Designing a minibinder against the UPF0102 protein BURKHO8Y_240212

The binder covers one face of the target's N-terminal helix, together with a neighboring loop and strand from near the C-terminus. This surface mixes hydrophobic side chains with small polar groups and exposed backbone. The target is the UPF0102 protein BURKHO8Y_240212 from Burkholderiales, possibly a single domain of it, and the binder is a helical protein of 73 residues.

Target sequence: MSKSLGDAFEAHALHYLERQRMRLVARNVRCRGGEIDLVMMDERGALVFVEVRARKGRGFADAATSIGVTKRERLVRAAQHYLATWRGALPACRFDVIAFDAGRIRWLPDAFRADES

Starting binder sequence: MSNEEMLKEIEKILKKFKQKKFLETYNELREYVEENPDMPEEVLRGLIINVIKVIIKKTKDPEIKEELKKLLQ

Predicted starting complex, target first:
């Protein structure tokens, strides 16, 4: 998928999450070996690292498991780098996935945990 | 303007200005639409608008910007 089309899906996911009363904190956070599409804050003050996915899913199990170990590691690395510069009390954090499955948006809150091995 | 009419206007503008890279983006969107025929029209409209906005942000050609902005009005 081209970067331009990916940006369009990302913008749609952002608008969707804003309708769920979340606030944008940062986008396209990059570090060496990692990247986060969206960093959001939920109504409870939790920091939410969001991965946006926009190609064919193969159903529920594929959506939940289609983030491979390497991609999870890259997401965690980028989140750790982002949090290393965080000033003040560290908020609760989680990783969410927004998937466009068969043209329909699916929000998978708490899709995986950084400390899960 | 219908989603199909909007898509045709985007293609026309991009071909008029020989925008090969953005036409690749357009063709990818078309493929996604063809692969997902049950996509809600409001989701498709949002994606079309977002593609227009991405191209407007990236292009340095003011004529392309103005033509695409007309589609958002």
């Amino acid at each position: 998928m081209s970067k331009s089309l990916g940006d369009a899906f990302e913008a749609h996911a952002l608008h969707y999450l804003e309708r769920q009363r979340m606030r944008l904190v940062a986008r396209n956070v990059r570090c060496r070996g990692g990247e986060i599409d969206l960093v959001m804050m939920d109504e409870r003050g939790a920091l939410v690292f969001v991965e946006v996915r926009a190609r064919k899913g193969r159903g529920f199990a594929d959506a939940a498991t289609s983030i491979g170990v390497t991609k999870r590691e890259r997401l965690v690395r980028a989140a750790q780098h982002y949090l290393a510069t965080w000033r003040g009390a560290l908020p609760a954090c989680r990783f969410d996935v927004i998937a466009f499955d068969a043209g329909r948006i699916r929000w998978l809150p708490d899709a995986f945990r950084a400390d899960e091995s | 303007m219908s989603n199909e009419e909007m898509l045709k206007e985007i293609e026309k503008i991009l071909k008029k200005f020989k925008q090969k890279k953005f036409l690749e983006t357009y063709n990818e969107l078309r493929e996604y639409v063809e692969e997902n025929p049950d996509m809600p029209e409001e989701v498709l409209r949002g994606l079309i608008i977002n593609v227009i906005k991405v191209i407007i942000k990236k292009t340095k050609d003011p004529e392309i910007k103005e033509e695409l902005k007309k589609l958002l009005q």

The binder's second helix lies against the target's M1, S2, S4, L5 and F9. The loop that follows meets the target's A102, G103 and R104, and the third helix runs along the target's S4 to H12. All structures and binding effects here are computed, and none has been tested by experiment. Every mutation is in the binder, and each mutant is built from and compared with the incumbent, the best design so far.

What does E28→F do? In the binder's second helix, E28 touches the target's M1 and S2 and hydrogen-bonds to S2, including its backbone.

Result: The mutant is predicted to bind far more weakly, and the model cannot place it with confidence. Phenylalanine cannot accept the hydrogen bonds that a carboxylate can, which probably matters beside the exposed backbone at the start of the target's helix.

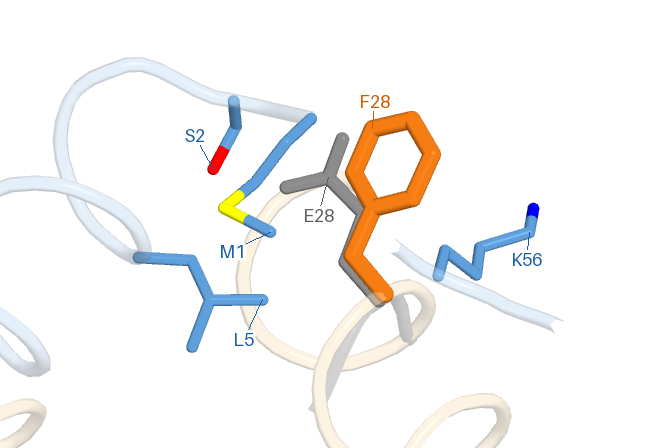
E28→F beside the target's M1, S2, L5 and K56, with the old side chain gray, the new one orange and target residues blue. The close-ups each come from a single predicted structure, whose polar contacts are dashed; a bond that most other predictions lack is treated as absent in the text.

How do I13→V, E24→K, L29→F and N36→Q fare together? The binder's I13 and E24 have no regular contact with the target. L29 rests on the target's L5, while N36, in the loop, touches the target's A102 and G103 and hydrogen-bonds to the G103 backbone.

Result: Computed binding goes down sharply. F29 still meets the target's L5, and Q36 hydrogen-bonds to the backbone of the target's R55, G57, A102 and G103. The binder's V54 gains the target's A8, while its Y32 loses G103. The added hydrogen bonds evidently guarantee nothing, and no single mutation can be blamed.

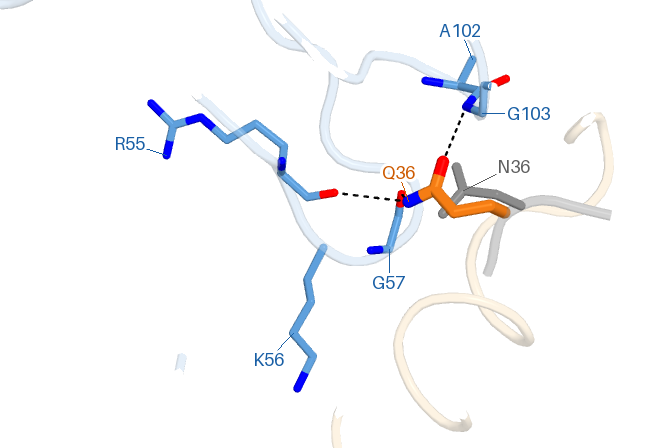
N36→Q with the target's R55, K56, G57, A102 and G103.

What about M39→Q? The binder's M39 sits in the loop, against the target's G103.

Result: The change is predicted to be very harmful, leaving no reliable binding geometry. Glutamine is about as long as methionine but polar, so it may be a poor cover for a glycine, which offers only backbone to lie against.

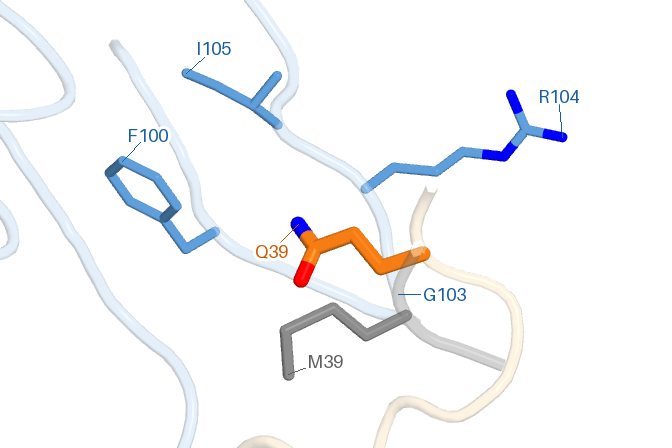
M39→Q near the target's F100, G103, R104 and I105.

How does E28→L compare with the incumbent? It replaces the glutamate that touches the target's M1 and hydrogen-bonds to S2.

Result: This is expected to hurt greatly, and the binder's position becomes uncertain. Leucine is smaller than phenylalanine, so the lost hydrogen bonds look a likelier explanation than bulk.

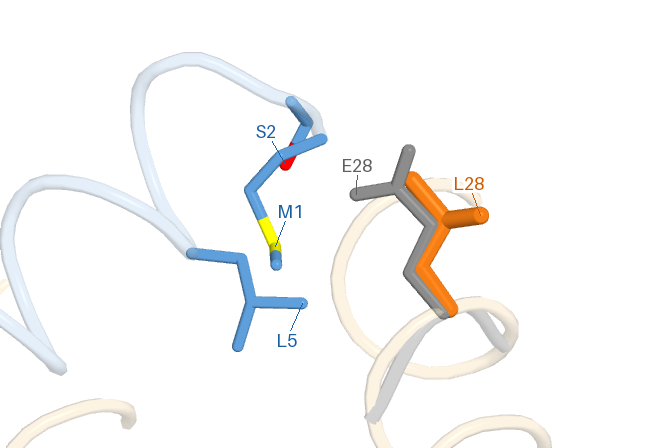
E28→L with the target's M1, S2 and L5.

What follows from combining E35→F, N36→L, N50→L and K58→Y? The binder's E35 only grazes the target's K56, and N36 bonds to the target's G103 backbone. In the third helix, N50 touches the target's A8 and A11 and bonds to the A8 backbone, while K58 hydrogen-bonds to the target's S4 and forms a salt bridge with D7.

Result: Predicted binding is much weaker, with no dependable model of the complex. Trading so many polar groups for largely hydrophobic ones plausibly removes interactions that position the binder, though their shares cannot be separated.

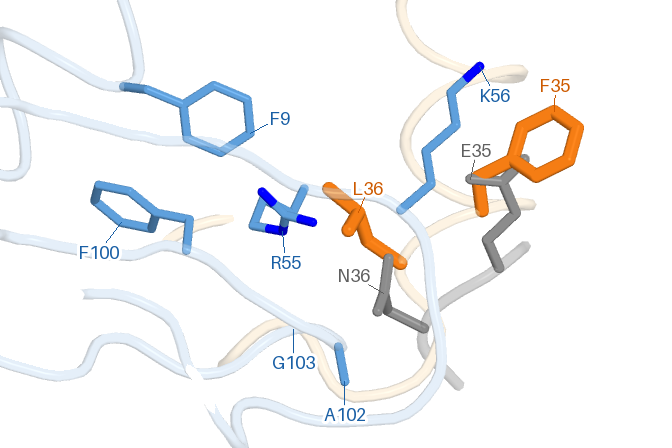
N36→L and E35→F among the target's F9, R55, K56, F100, A102 and G103.

And N50→H by itself? The binder's asparagine lies against the target's A8 and A11, with a hydrogen bond to the A8 backbone.

Result: Computed binding falls steeply, and no convincing arrangement emerges. A rigid ring may be too large where the two helices pass so close.

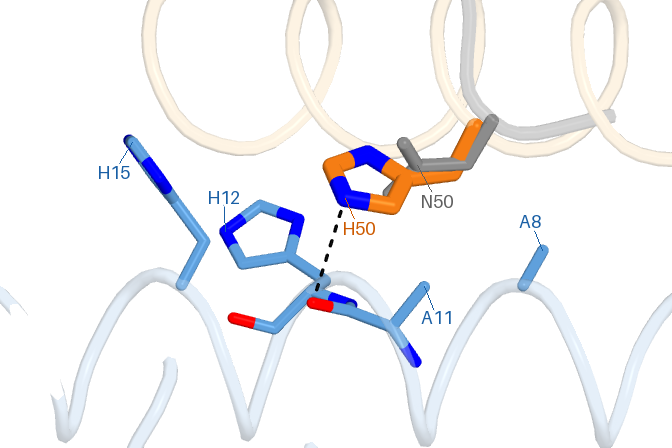
N50→H facing the target's A8, A11, H12 and H15.

What happens with E28→Y? Again the residue replaced is the binder's partner for the target's M1 and S2.

Result: Tyrosine is predicted to be very harmful, and the model does not settle on a placement. Its hydroxyl can hydrogen-bond, but apparently cannot reproduce the reach and charge of glutamate.

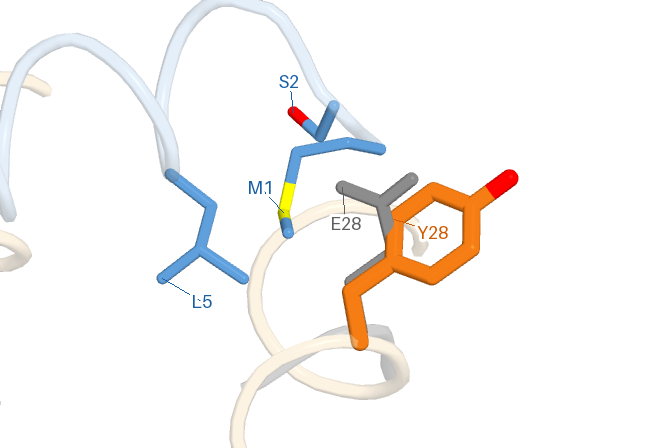
E28→Y next to the target's M1, S2 and L5.

What does L29→F do alone? The leucine, in the binder's second helix, contacts the target's L5.

Result: The mutant is predicted to bind more tightly and becomes the incumbent. F29 keeps the contact with the target's L5, and the binder's V54 now reaches the target's A8. The larger ring probably fills the space beside L5 better. The earlier loss in a mutant containing F29 therefore seems to arise from its companions or from the combination.

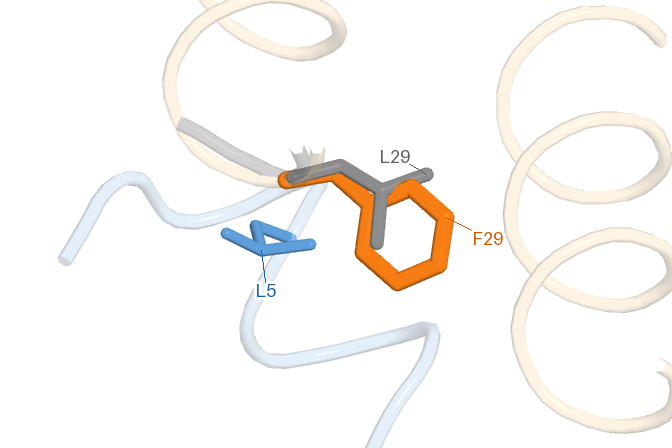
L29→F against the target's L5.

With F29 in place, what is the effect of V54→Q? The valine, in the binder's third helix, touches the target's S4, D7 and A8.

Result: This is expected to hurt badly. Q54 still meets the target's D7 and A8 but loses S4, and shows no hydrogen bond to the target. A long polar side chain probably fits this shallow spot less well than compact valine.

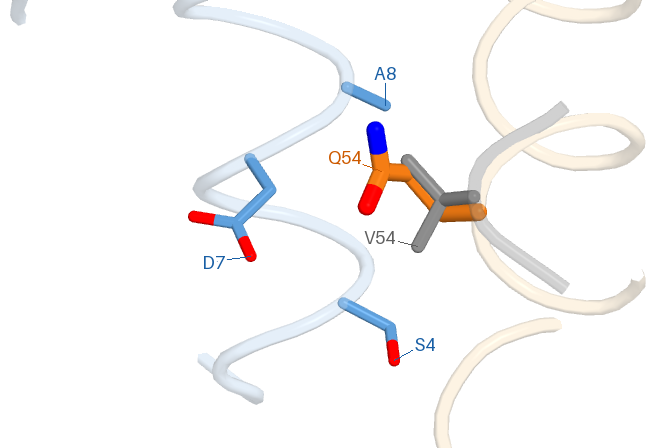
V54→Q with the target's S4, D7 and A8.

How does M39→I fare? The methionine covers the target's G103.

Result: Computed binding goes down a long way. I39 still touches the target's G103, but the binder's P40 loses the target's R104. Branching close to the backbone may shift the loop when proline follows, although the contacts explain little of so large a drop.

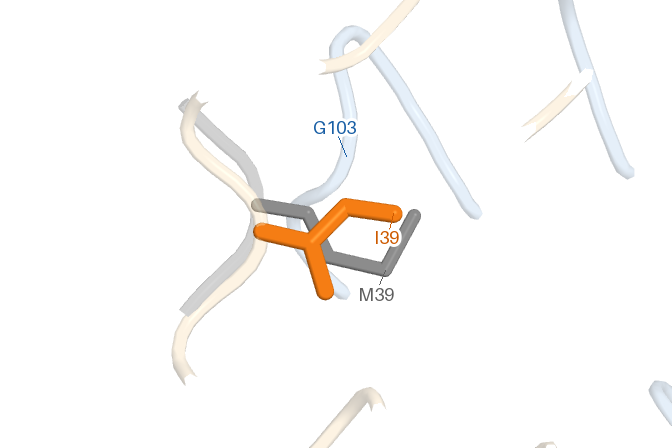
M39→I at the target's G103.

What about N36→L on its own? The binder's asparagine touches the target's A102 and G103 and bonds to the G103 backbone.

Result: The mutant is predicted to bind much more weakly and has no trustworthy placement. Leucine resembles asparagine in shape but cannot hydrogen-bond, which suggests that the amide matters here.

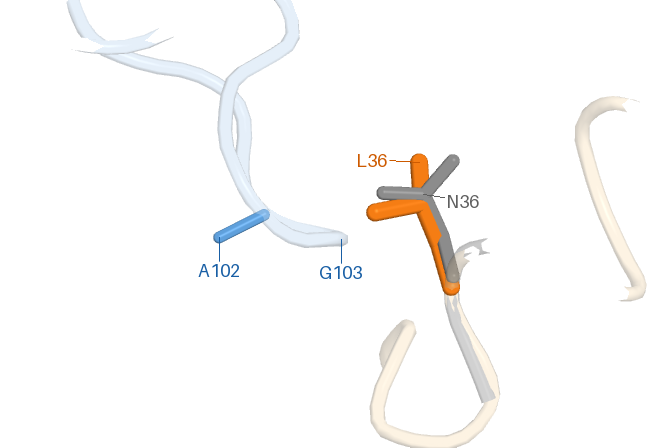
N36→L beside the target's A102 and G103.

What comes of F29→E, Y32→D, L47→W and V54→A? In the incumbent, F29 touches the target's L5, and Y32 touches the target's F9 and bonds to the F100 backbone. L47 lies on the target's F9 and H12, and V54 on the target's S4, D7 and A8.

Result: The set is predicted to be very harmful, and the binder docks differently. E29 and W47 hydrogen-bond to the target's S4, and W47 touches S4 and L5. D32 bonds to the target's S2 and lies against M1 and L5, while A54 has no lasting contact. Rewriting the hydrophobic center has probably removed the fit that held the original orientation.

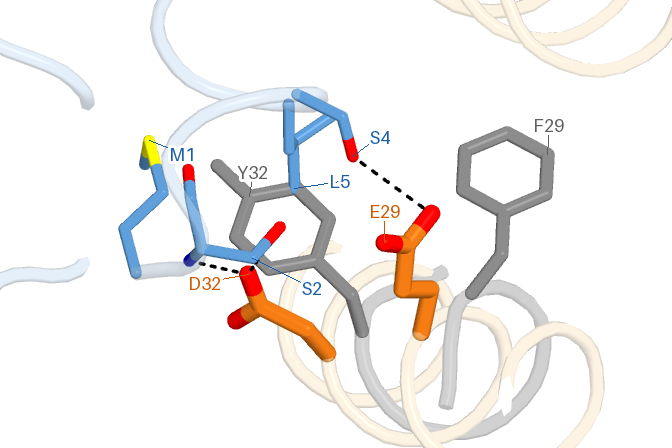
Y32→D and F29→E with the target's M1, S2, S4 and L5, the old binder superimposed on the new pose.

What does G46→H bring? This glycine in the binder's third helix only brushes the target's H12.

Result: Computed binding goes down. H46 hydrogen-bonds to the target's H12 and touches both H12 and H15, so the contacts do not account for the loss.

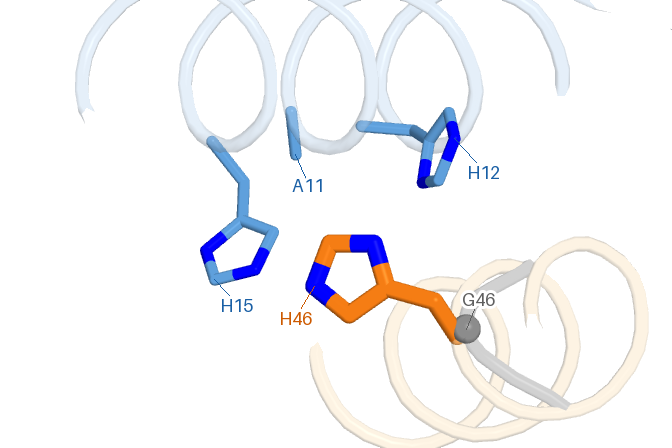
G46→H near the target's A11, H12 and H15.

How do E35→V, D38→S, E42→K and K58→Q work together? In the incumbent, E35 and E42 have no persistent target contact, and D38 just skims the target's R104. K58 bonds to the target's S4 and pairs with D7.

Result: This mutant is predicted to bind more weakly. V35 reaches the target's K56 and G57, the S38 backbone bonds to the target's R104, and K42 stays clear. Q58 keeps the bond to the target's S4 but cannot form the salt bridge, a plausible cost that this mutant does not isolate.

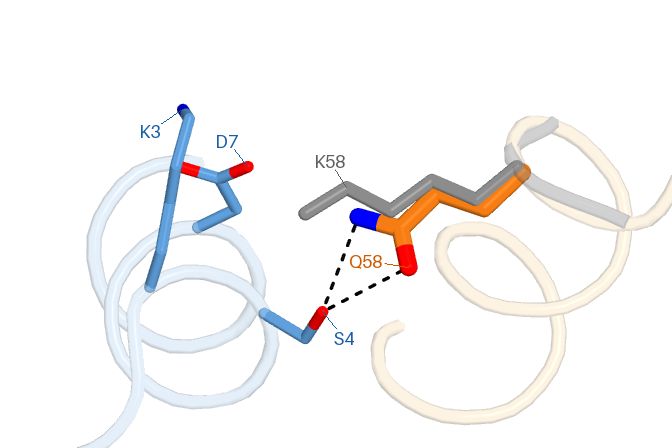
K58→Q with the target's K3, S4 and D7.

What about E35→K, N36→R, P40→L and V54→I? The binder's E35 makes no regular contact, N36 meets the target's A102 and G103, P40 rests on the target's R104, and V54 touches the target's S4, D7 and A8.

Result: Together they are expected to hurt severely, and the complex cannot be modeled with confidence. Losing N36 is one suspect, and new positive charges near the target's R55, K56 and R104 are another.

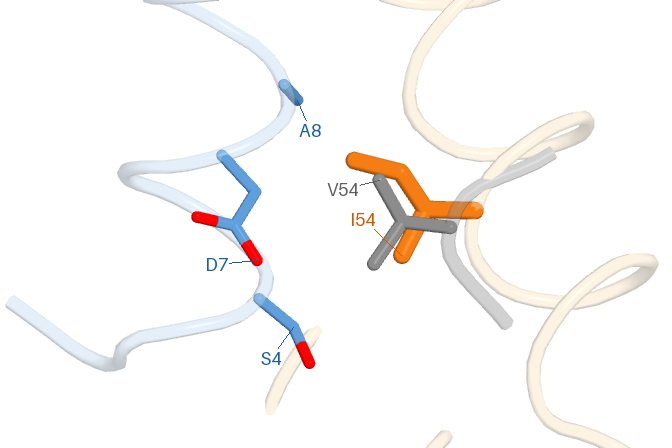
V54→I facing the target's S4, D7 and A8.

What is the effect of Y26→F, F29→L, M39→I and P62→E? The binder's Y26 and P62 have no stable contact with the target, while F29 touches the target's L5 and M39 the target's G103.

Result: Predicted binding weakens. L29 and I39 keep those partners, F26 and E62 gain none, and the binder's Y32 bonds to the target's G103 backbone. However, the binder's N36 no longer presses against the target's G103, L47 loses H12, and V54 loses A8. The last of these changes fits the reversal of L29→F, though the mutations act together.

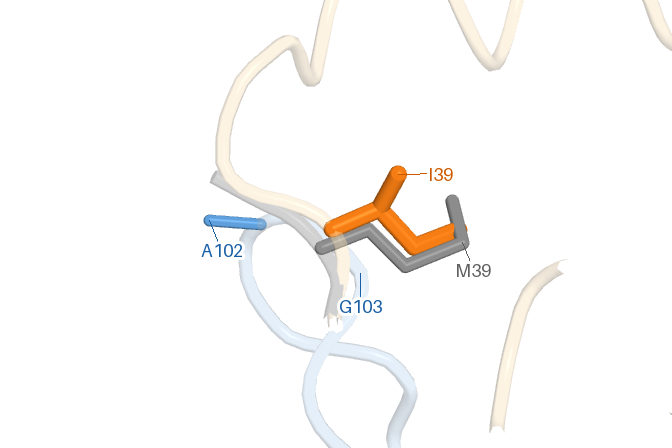
M39→I with the target's A102 and G103.

How do M39→I, P40→D, N50→A and K65→R fare? The binder's M39 and P40 touch the target's G103 and R104 respectively. N50 touches the target's A8 and A11 and bonds to the A8 backbone, and K65 has no regular contact.

Result: The combination is predicted to be helpful and becomes the incumbent. I39 stays on the target's G103, and D40 forms a backbone-to-backbone hydrogen bond with that glycine. A50 touches the target's A8, while R65 remains off the interface. The binder's V43 gains the target's I105, and L47 gains F100. Replacing proline frees a backbone NH, and a smaller residue 50 may let the third helix settle closer. No mutation earns the credit alone, but the effect of I39 evidently depends on what accompanies it.

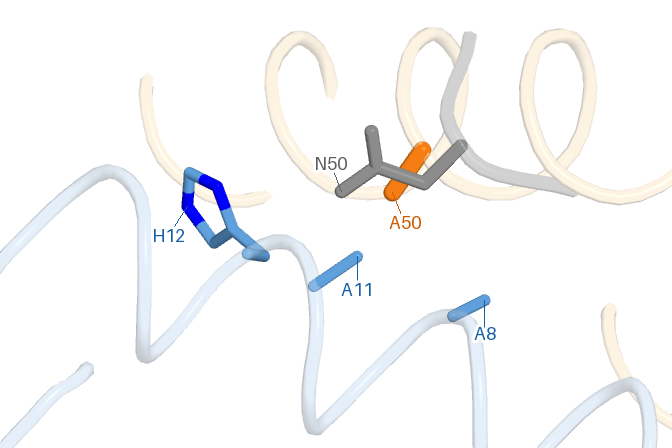
N50→A opposite the target's A8, A11 and H12.

This incumbent is the best design overall, carrying L29→F, M39→I, P40→D, N50→A and K65→R. It is predicted to bind far more tightly than the starting design, with a confidently modeled interface.

Final binder sequence: MSNEEMLKEIEKILKKFKQKKFLETYNEFREYVEENPDIDEEVLRGLIIAVIKVIIKKTKDPEIREELKKLLQ

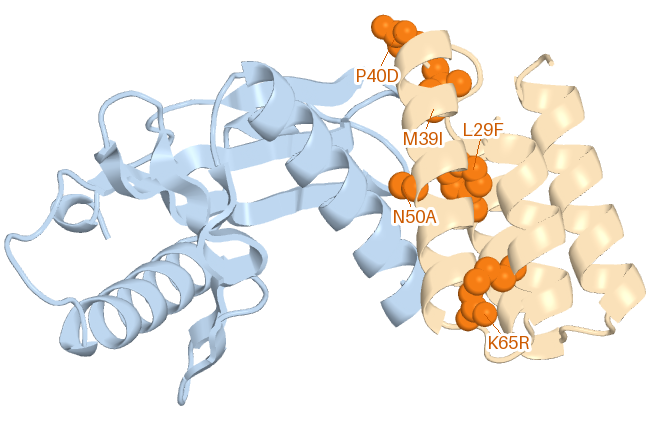
The final complex, with the target pale blue, the binder pale orange and side chains that differ from the start shown as orange spheres.

What, then, does this target want from a binder? The predictions favor a hydrophobic center with well-placed polar groups at its edges. In the center, the binder's F29 is preferred to leucine against the target's L5, with T25 alongside. Y32 and L47 cover the target's F9, and V43 and L47 extend the contact to the target's F100 and I105. Facing the target's A8, compact side chains appear to suit, such as A50 and V54.

At the edges, the predictions favor glutamate at binder position 28 for the target's S2, asparagine at 36 for the target's G103 backbone and, less certainly, lysine at 58 for the target's S4 and D7. Position 39 seems to need a hydrophobic residue, with isoleucine favored only in the company of D40, A50 and R65. The predictions argue against hydrophobic or aromatic replacements for E28, leucine at 36, histidine at 46 or 50, glutamine at 39 or 54, and treating extra contacts as evidence of a better fit.